The target is a bacterial DUF2283 domain-containing protein.

Target sequence: MNNVRLNRLVRTESSEIYLIWRNNERVGQVDIHYAAGTIYATLLLEDDFAPEQEETLVAMIDEDIVSSYMPRFEREDFVVHVFRAEEIGRYTDPGMDMEDIEGFDFEDEDEEEED

Starting nanobody, numbered sequentially rather than by an antibody scheme: EVQLVESGGGLVQPGRSLTLSCAASGFTFDIILSTWYRQAPGKQRELVAFIVLGRTHYADSVKGRFTISRDNAKNSIYLQMNSLRPEDTALYYCAAIEYDKSTGELSDEYWGQGTQVTVSS

Predicted starting complex, target first:
Amino acid sequence: MNNVRLNRLVRTESSEIYLIWRNNERVGQVDIHYAAGTIYATLLLEDDFAPEQEETLVAMIDEDIVSSYMPRFEREDFVVHVFRAEEIGRYTDPGMDMEDIEGFDFEDEDEEEED
Amino acid sequence: EVQLVESGGGLVQPGRSLTLSCAASGFTFDIILSTWYRQAPGKQRELVAFIVLGRTHYADSVKGRFTISRDNAKNSIYLQMNSLRPEDTALYYCAAIEYDKSTGELSDEYWGQGTQVTVSS
């Protein structure tokens, strides 16, 4: 998997967004919604993954992410839609810094603090 | 480093059964994905089956005949092959991926050396 990592960008009472990184390059994202006994995930992949690697990402979302945030959610179903996609545009309020939006300062693998 | 050793291959008649084993050692973290591949002479390697956190998947050509399973106590992955056909003749490989829960990182695939299965009358 070439050091694939999922880093949280957004968490609300009923949703989460994670960015998927390979080294320091964004290769996807997953948007998760918790609604009425069903967990809906949209997995956007911006690079190629073999079928078994894709299933591994789905398993990580299912077991590690979903179970850790809402362990008491009365889950009846888990639905994942997977897309191979390309970002074709981005629109923000004037003056927004892209690094602040995507969280470029997340910790590296060595976990050293620089401050 | 993870080491994978396959065994159980051999020469069998059509319609018979074999069990392949893949013994894993040297892992630091949980093995999250275990996969069997096969490659026949002159052909591309193809996926046979995989297991990820208890969920299984099979290639269409082996559905209903092959079963993948995992024994965590023995750190072993198995492929039960029933109703073998000459088309199943191939070198069978085991592969695995580790997951570091503390960092969220998935490893590259580790590979075994392969075990030969030959189905011939």

All structures and binding effects described here are computed, not measured.

## Position 50

Would the F50L mutant be a stronger or a weaker candidate for binding the target? Weaker, by prediction. The binder's Phe50, in CDR2, lies against the target's helical residues Glu52 and Glu55. Leucine may cover their side-chain carbons less well than a broad ring, though the mutant has no reliable bound structure to confirm this. Phe50 stays.

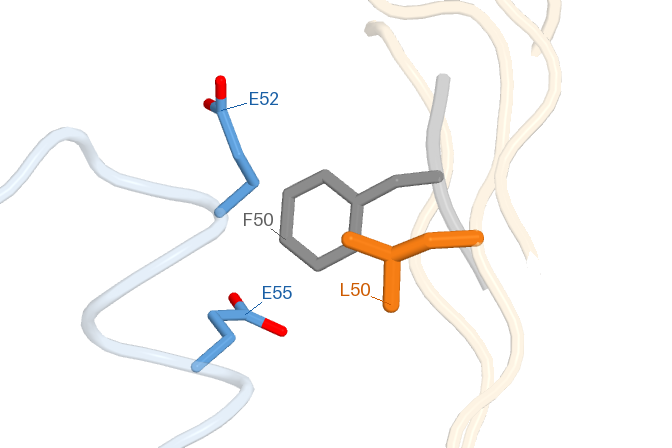
F50L beside target Glu52 and Glu55, with the old side chain gray, the new one orange and the target's residues blue. Here and below, any dashes link polar atoms that lie close in one sampled model; the description keeps to bonds found in a majority of the models.

## Positions 55 and 106

Do R55F and L106P make this nanobody a weaker binder? Yes, it is predicted to be weaker. The binder's Arg55 forms a salt bridge with target Asp62, while its Leu106 shares a backbone hydrogen bond with target Val4. Phenylalanine has no charge and proline no backbone NH, so either could be costly. The mutant's placement is uncertain, and neither substitution is kept.

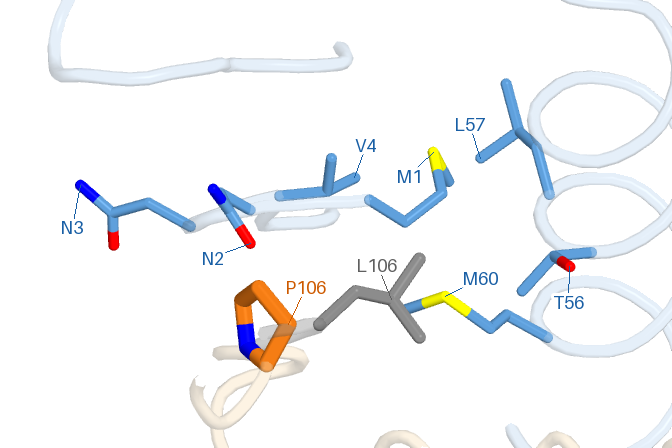
L106P among target residues including Met1, Val4, Thr56 and Met60.

## Position 55

How is binding affected by R55L alone? Negatively, according to the prediction. The binder's Arg55 sits near the like-charged target Arg75, but also pairs with target Asp62. Leucine removes both repulsion and attraction, and the result suggests that the attraction matters more, although the mutant cannot be placed with confidence. The starting nanobody remains the best design so far.

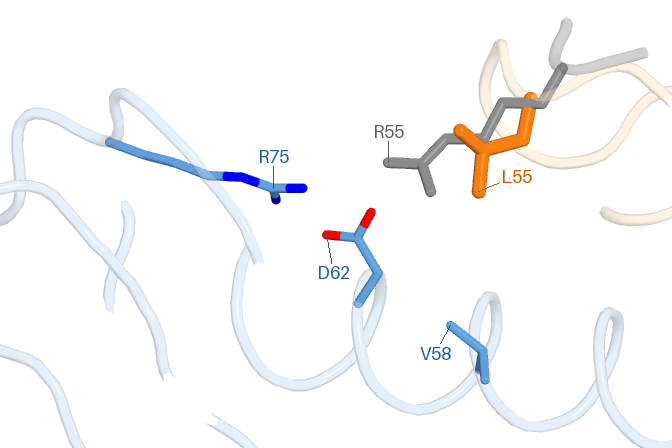
R55L with target Val58, Asp62 and Arg75.

## Position 102

What is the net effect on binding when the best design so far takes on S102G? Essentially none is predicted. The binder's Ser102, in CDR3, makes no lasting contact with the target, and neither does glycine. A hydrogen bond from binder Asp108 to the backbone of target Met1 disappears at no evident cost. Serine is retained.

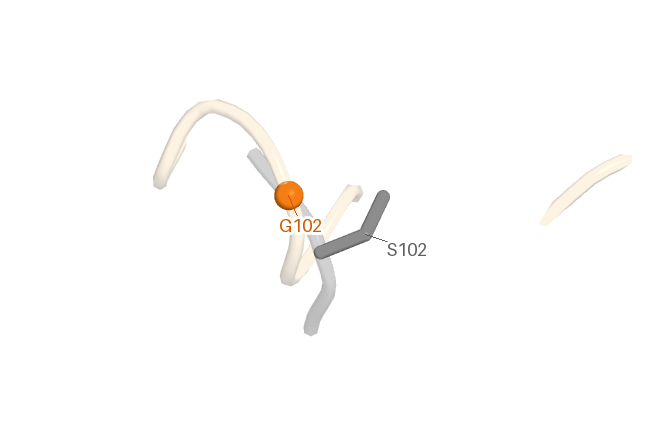
S102G, with no target residue near enough to be drawn.

## Position 105

Is E105W likely to harm binding? No, it is predicted to help. The binder's Glu105, in CDR3, rests against target Asn3. Tryptophan keeps that contact, adds a hydrogen bond to Asn3 and reaches Arg5 on the target's strand. Its indole offers both an NH donor and a flat face suited to lying against arginine, which plausibly explains the gain. This mutant becomes the best design so far.

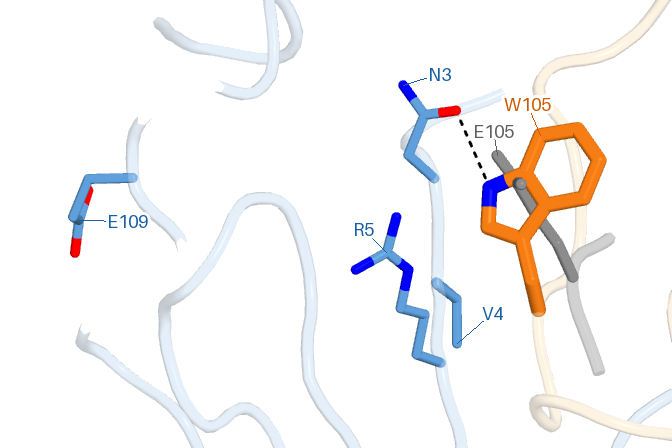
E105W with the target's Asn3, Val4, Arg5 and Glu109.

## Positions 33 and 105

Will the target be bound less tightly after L33Y and W105Y? Yes, far less tightly in the prediction. The binder's Leu33, in CDR1, touches target Glu52, and its Trp105 engages target Asn3 and Arg5. Tyrosine might be too bulky at the first site or a poor stand-in for indole at the second. No dependable complex emerges to tell these apart, and both are dropped.

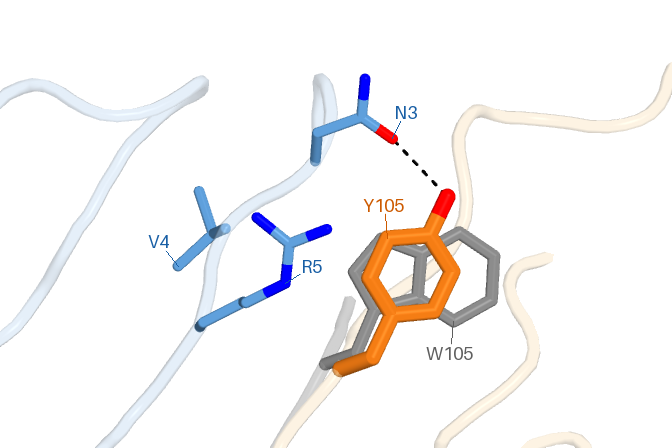
W105Y beside target Asn3, Val4 and Arg5.

## Position 55 alongside Trp105

Would the R55L mutant be a stronger or a weaker candidate now that the binder carries Trp105? Weaker, the prediction again suggests. This time the change can be seen: binder Arg55 bridges to target Asp62, whereas leucine finds no persistent partner. A shorter, nonpolar side chain appears to offer little to this acidic patch, so arginine stays.

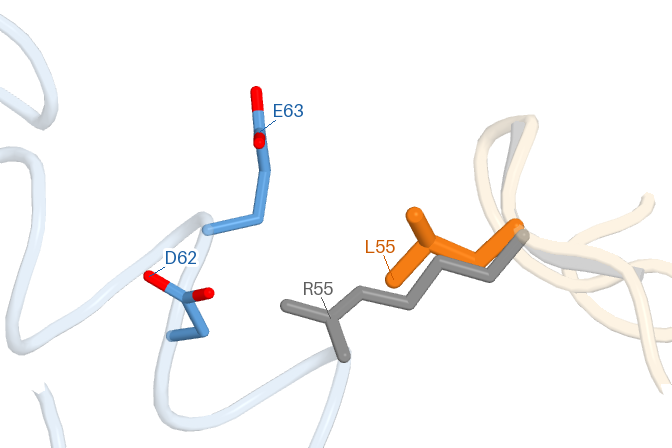
R55L near target Asp62 and Glu63.

## Position 102 alongside Trp105

Does S102G weaken the binder that carries Trp105? No, predicted binding is about unchanged. Once more, neither serine nor glycine holds a contact with the target, and any extra flexibility in the loop seems to matter little. The substitution is not carried forward.

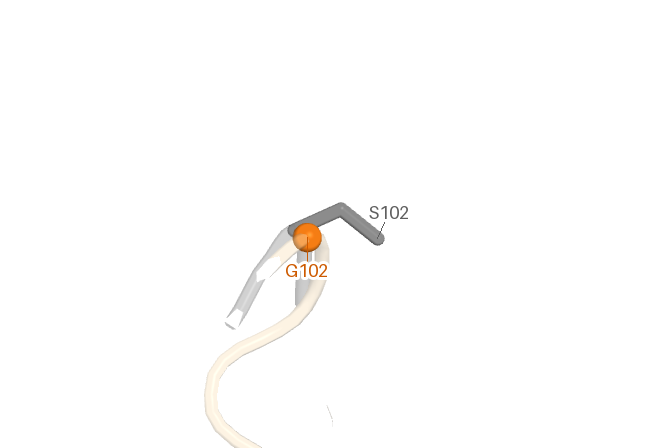
S102G in close-up, with no target residue within drawing range.

## Position 106

How is binding affected by L106Q? Very negatively, in the computed result. The binder's Leu106 nestles against target Val4 and Met60 while its backbone bonds to Val4. Glutamine could in principle keep that bond, but would put a polar amide among nonpolar side chains. That mismatch is only an inference, since the mutant's position on the target is unresolved. Leu106 is kept.

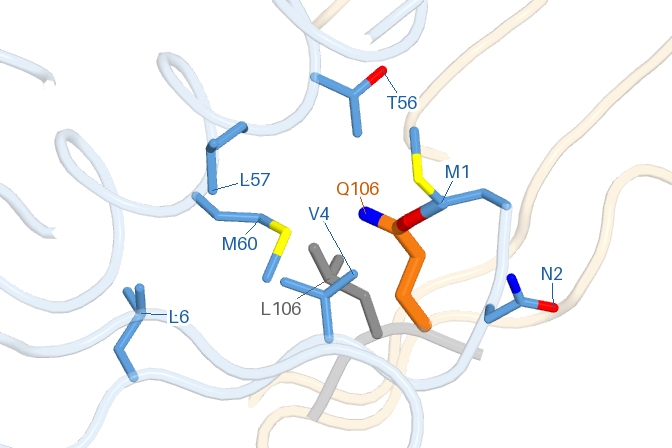
L106Q among target residues including Val4, Leu6, Thr56 and Met60.

## Positions 97 and 105

What is the net effect of adding I97R and W105L to the best design so far? A large net loss in predicted binding. The binder's Ile97, in CDR3, has no stable target contact in this design, but a long, charged arginine may be hard to accommodate there. Leucine cannot reproduce the side-chain hydrogen bond from binder Trp105 to target Asn3. The mutant yields no trustworthy complex, the blame cannot be divided, and both substitutions are discarded.

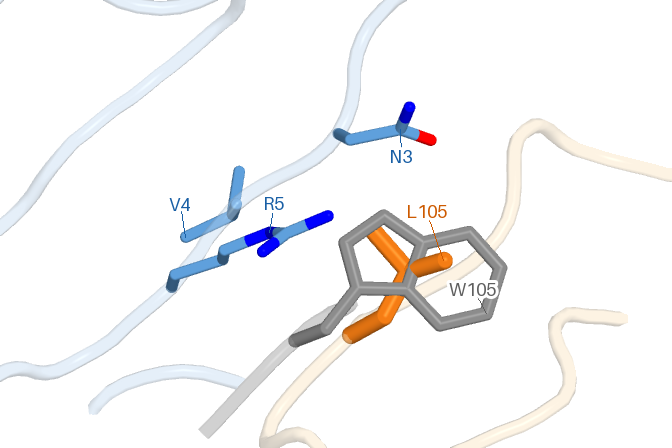
W105L beside target Asn3, Val4 and Arg5.

## Position 33

Is L33I likely to be harmful to binding? Yes, it is predicted to be very harmful. The binder's Leu33 leans on target Glu52. Isoleucine is the same size and similarly nonpolar, but branches closer to the backbone, so this site may be sensitive to shape. The mutant cannot be reliably placed, and the known contact does not explain so large a loss. Leucine stays.

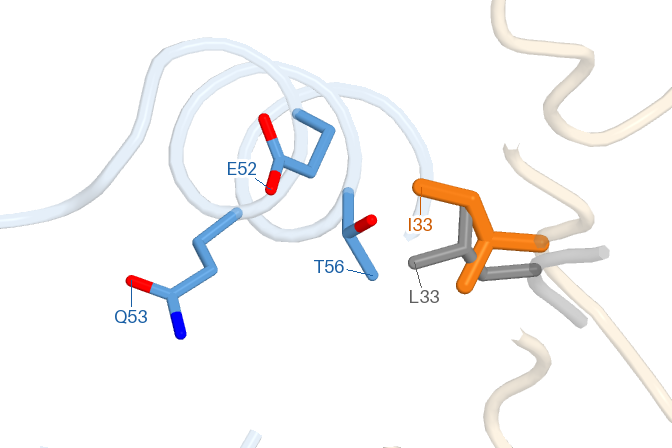
L33I with target Glu52, Gln53 and Thr56.

## Positions 104 and 109

Will the target be bound less tightly after G104Y and E109Q? No, it is expected to be bound far more tightly. In CDR3, the binder's Gly104 offers only a backbone hydrogen bond with target Leu6. Tyrosine preserves it and lays a ring against the target's Leu6, Tyr18, Met60 and Ile65, a largely hydrophobic patch spanning strand and helix.

Meanwhile, the binder's Glu109, close to the like-charged target Glu52, becomes a neutral glutamine that just grazes target Met1 and Asn2. Added packing and reduced repulsion may both contribute. Elsewhere, binder Arg55 gains contact with target Ala59, while binder Trp105 loses its packing against target Asn3, and binder Ser107 and Asp108 lose hydrogen bonds to target Met1 and Asn2. Both substitutions join E105W in the best design so far.

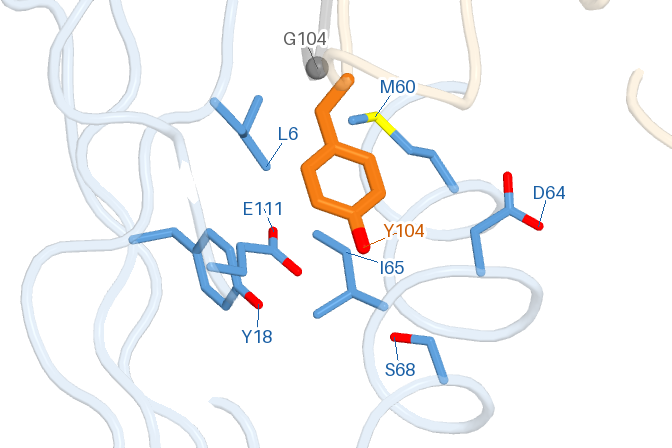
G104Y among target residues including Leu6, Tyr18, Met60 and Ile65.

## Positions 106 and 108

Would a mutant with L106W and D108S be a stronger or a weaker candidate? Much weaker, by prediction. The binder's Leu106 fits against target Met1, Val4, Thr56 and Met60. Tryptophan keeps the backbone bond with Val4 but trades Met1 and Met60 for target Gln53, suggesting that it is too large for the same space.

Serine at binder position 108 still bonds to target Asn3, through its own backbone, while binder Trp105 swaps its hydrogen bond to Asn3 for packing. Either substitution could contribute to the loss, and neither is kept.

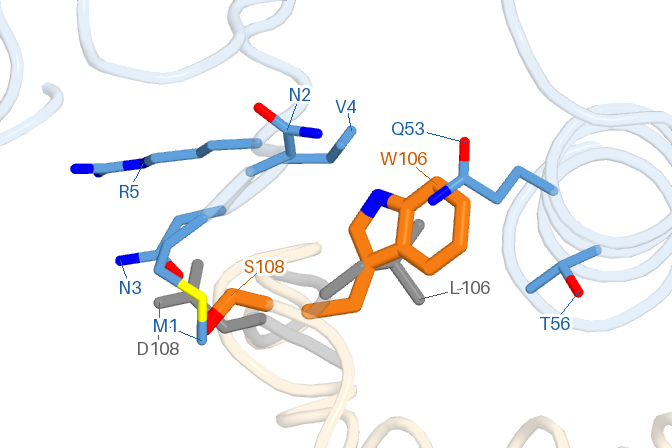
L106W and D108S with target residues including Met1, Asn3, Val4, Gln53 and Thr56.

## Positions 55 and 104

Do R55F and Y104G make this nanobody a weaker binder? Yes, a far weaker one as modelled. Phenylalanine gives up the salt bridges from binder Arg55 to target Asp62 and Glu63, with nothing lasting in return. Glycine loses the packing and backbone bond of binder Tyr104, merely brushing target Val4, Arg5 and Leu6. Both losses probably count, and the binder's Gln109 does not make up for them. The best design so far stands.

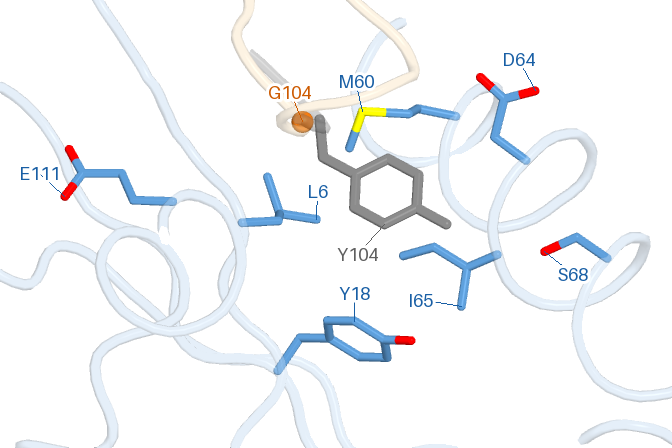
Y104G with target residues including Leu6, Tyr18, Met60 and Ile65.

## Positions 32 and 35

How is binding affected by I32T and T35K? Very negatively, the computation suggests. In CDR1, binder Ile32 rests on target Thr56, and binder Thr35 only skims target Glu52. Lysine might seem a natural partner for that glutamate, but it may lack room, while threonine at position 32 offers less nonpolar surface. Without a credible bound structure the cause stays open. Neither is adopted.

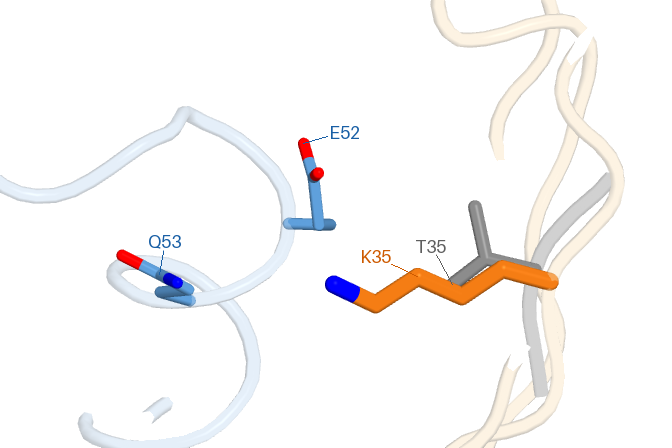
T35K laid onto the earlier design's pose, beside target Glu52 and Gln53.

## Positions 33 and 99

What is the net effect when the best design so far acquires L33Y and Y99I? A large loss in computed binding. The binder's Tyr99, in CDR3, lies against target Met60 and Asp64 and hydrogen-bonds to the latter, which isoleucine's side chain cannot do. L33Y again replaces the binder leucine that meets target Glu52. The mutant's binding mode is uncertain and neither effect is isolated. Both are set aside.

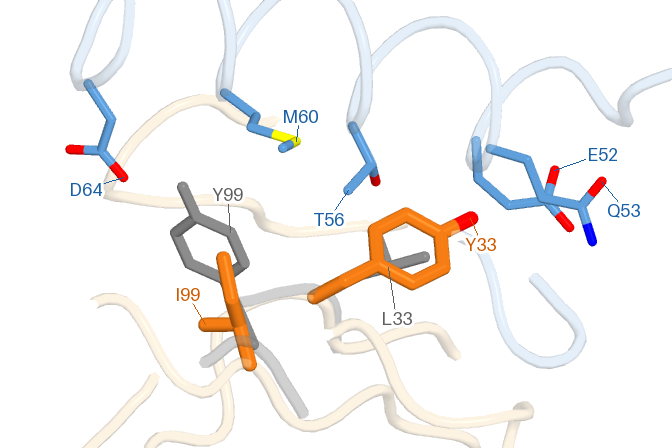
L33Y and Y99I laid onto the earlier design's pose, with target Glu52, Gln53, Thr56, Met60 and Asp64.

## Positions 105 and 108

Are W105E and D108E likely to harm binding? Yes, they are predicted to. Glutamate at binder position 105 still touches target Arg5 but lacks tryptophan's hydrogen bond to target Asn3. The binder's Asp108 contacts target Asn2 and bonds to the Asn3 backbone, whereas the longer glutamate hardly engages either. Binder Tyr104 also loses contact with target Met60, though binder Phe50 now touches target Pro51. The result fits the earlier preference for tryptophan, but D108E may share the blame. Neither is kept.

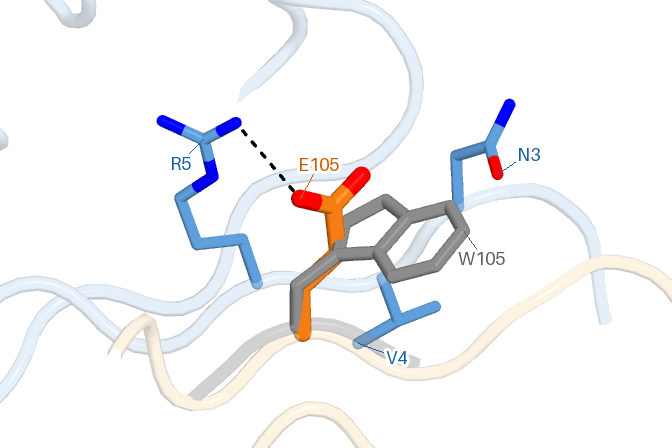
W105E beside target Asn3, Val4 and Arg5.

## The overall best design

The best design carries G104Y, E105W and E109Q. It is predicted to bind far better than the starting nanobody, and its interface is modelled with confidence.

Final sequence: EVQLVESGGGLVQPGRSLTLSCAASGFTFDIILSTWYRQAPGKQRELVAFIVLGRTHYADSVKGRFTISRDNAKNSIYLQMNSLRPEDTALYYCAAIEYDKSTYWLSDQYWGQGTQVTVSS

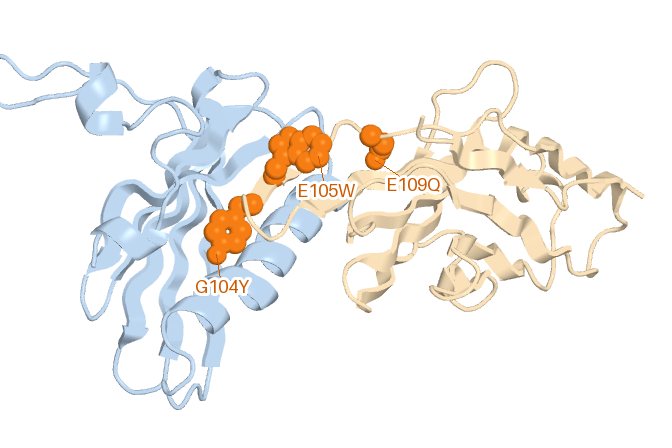
The whole final complex, with the target pale blue, the binder pale orange and the side chains from G104Y, E105W and E109Q as orange spheres.

## What does this target want from a binder?

The predictions favor a CDR3 whose backbone, at positions 104 and 106, pairs with target Leu6 and Val4. Along that stretch they favor an aromatic Tyr104 over the target's hydrophobic patch, Trp105 against target Asn3 and Arg5, and a medium-sized, nonpolar Leu106. A neutral residue at binder position 109 may help, though it is never tested alone.

Along the target's acidic helix, they favor a positive Arg55 on the binder, facing Asp62 and Glu63. They also favor keeping binder Leu33 and the aromatic Phe50 against target Glu52. The binder's Tyr37 bonds to Glu52, and its Tyr99 and Lys101 to target Asp64, but their separate contributions are untested.

The predictions argue against removing the binder's charge at position 55, shrinking Phe50 to leucine or making position 106 polar, and less directly against proline or tryptophan at 106. Even a change as modest as L33I carries a large predicted cost.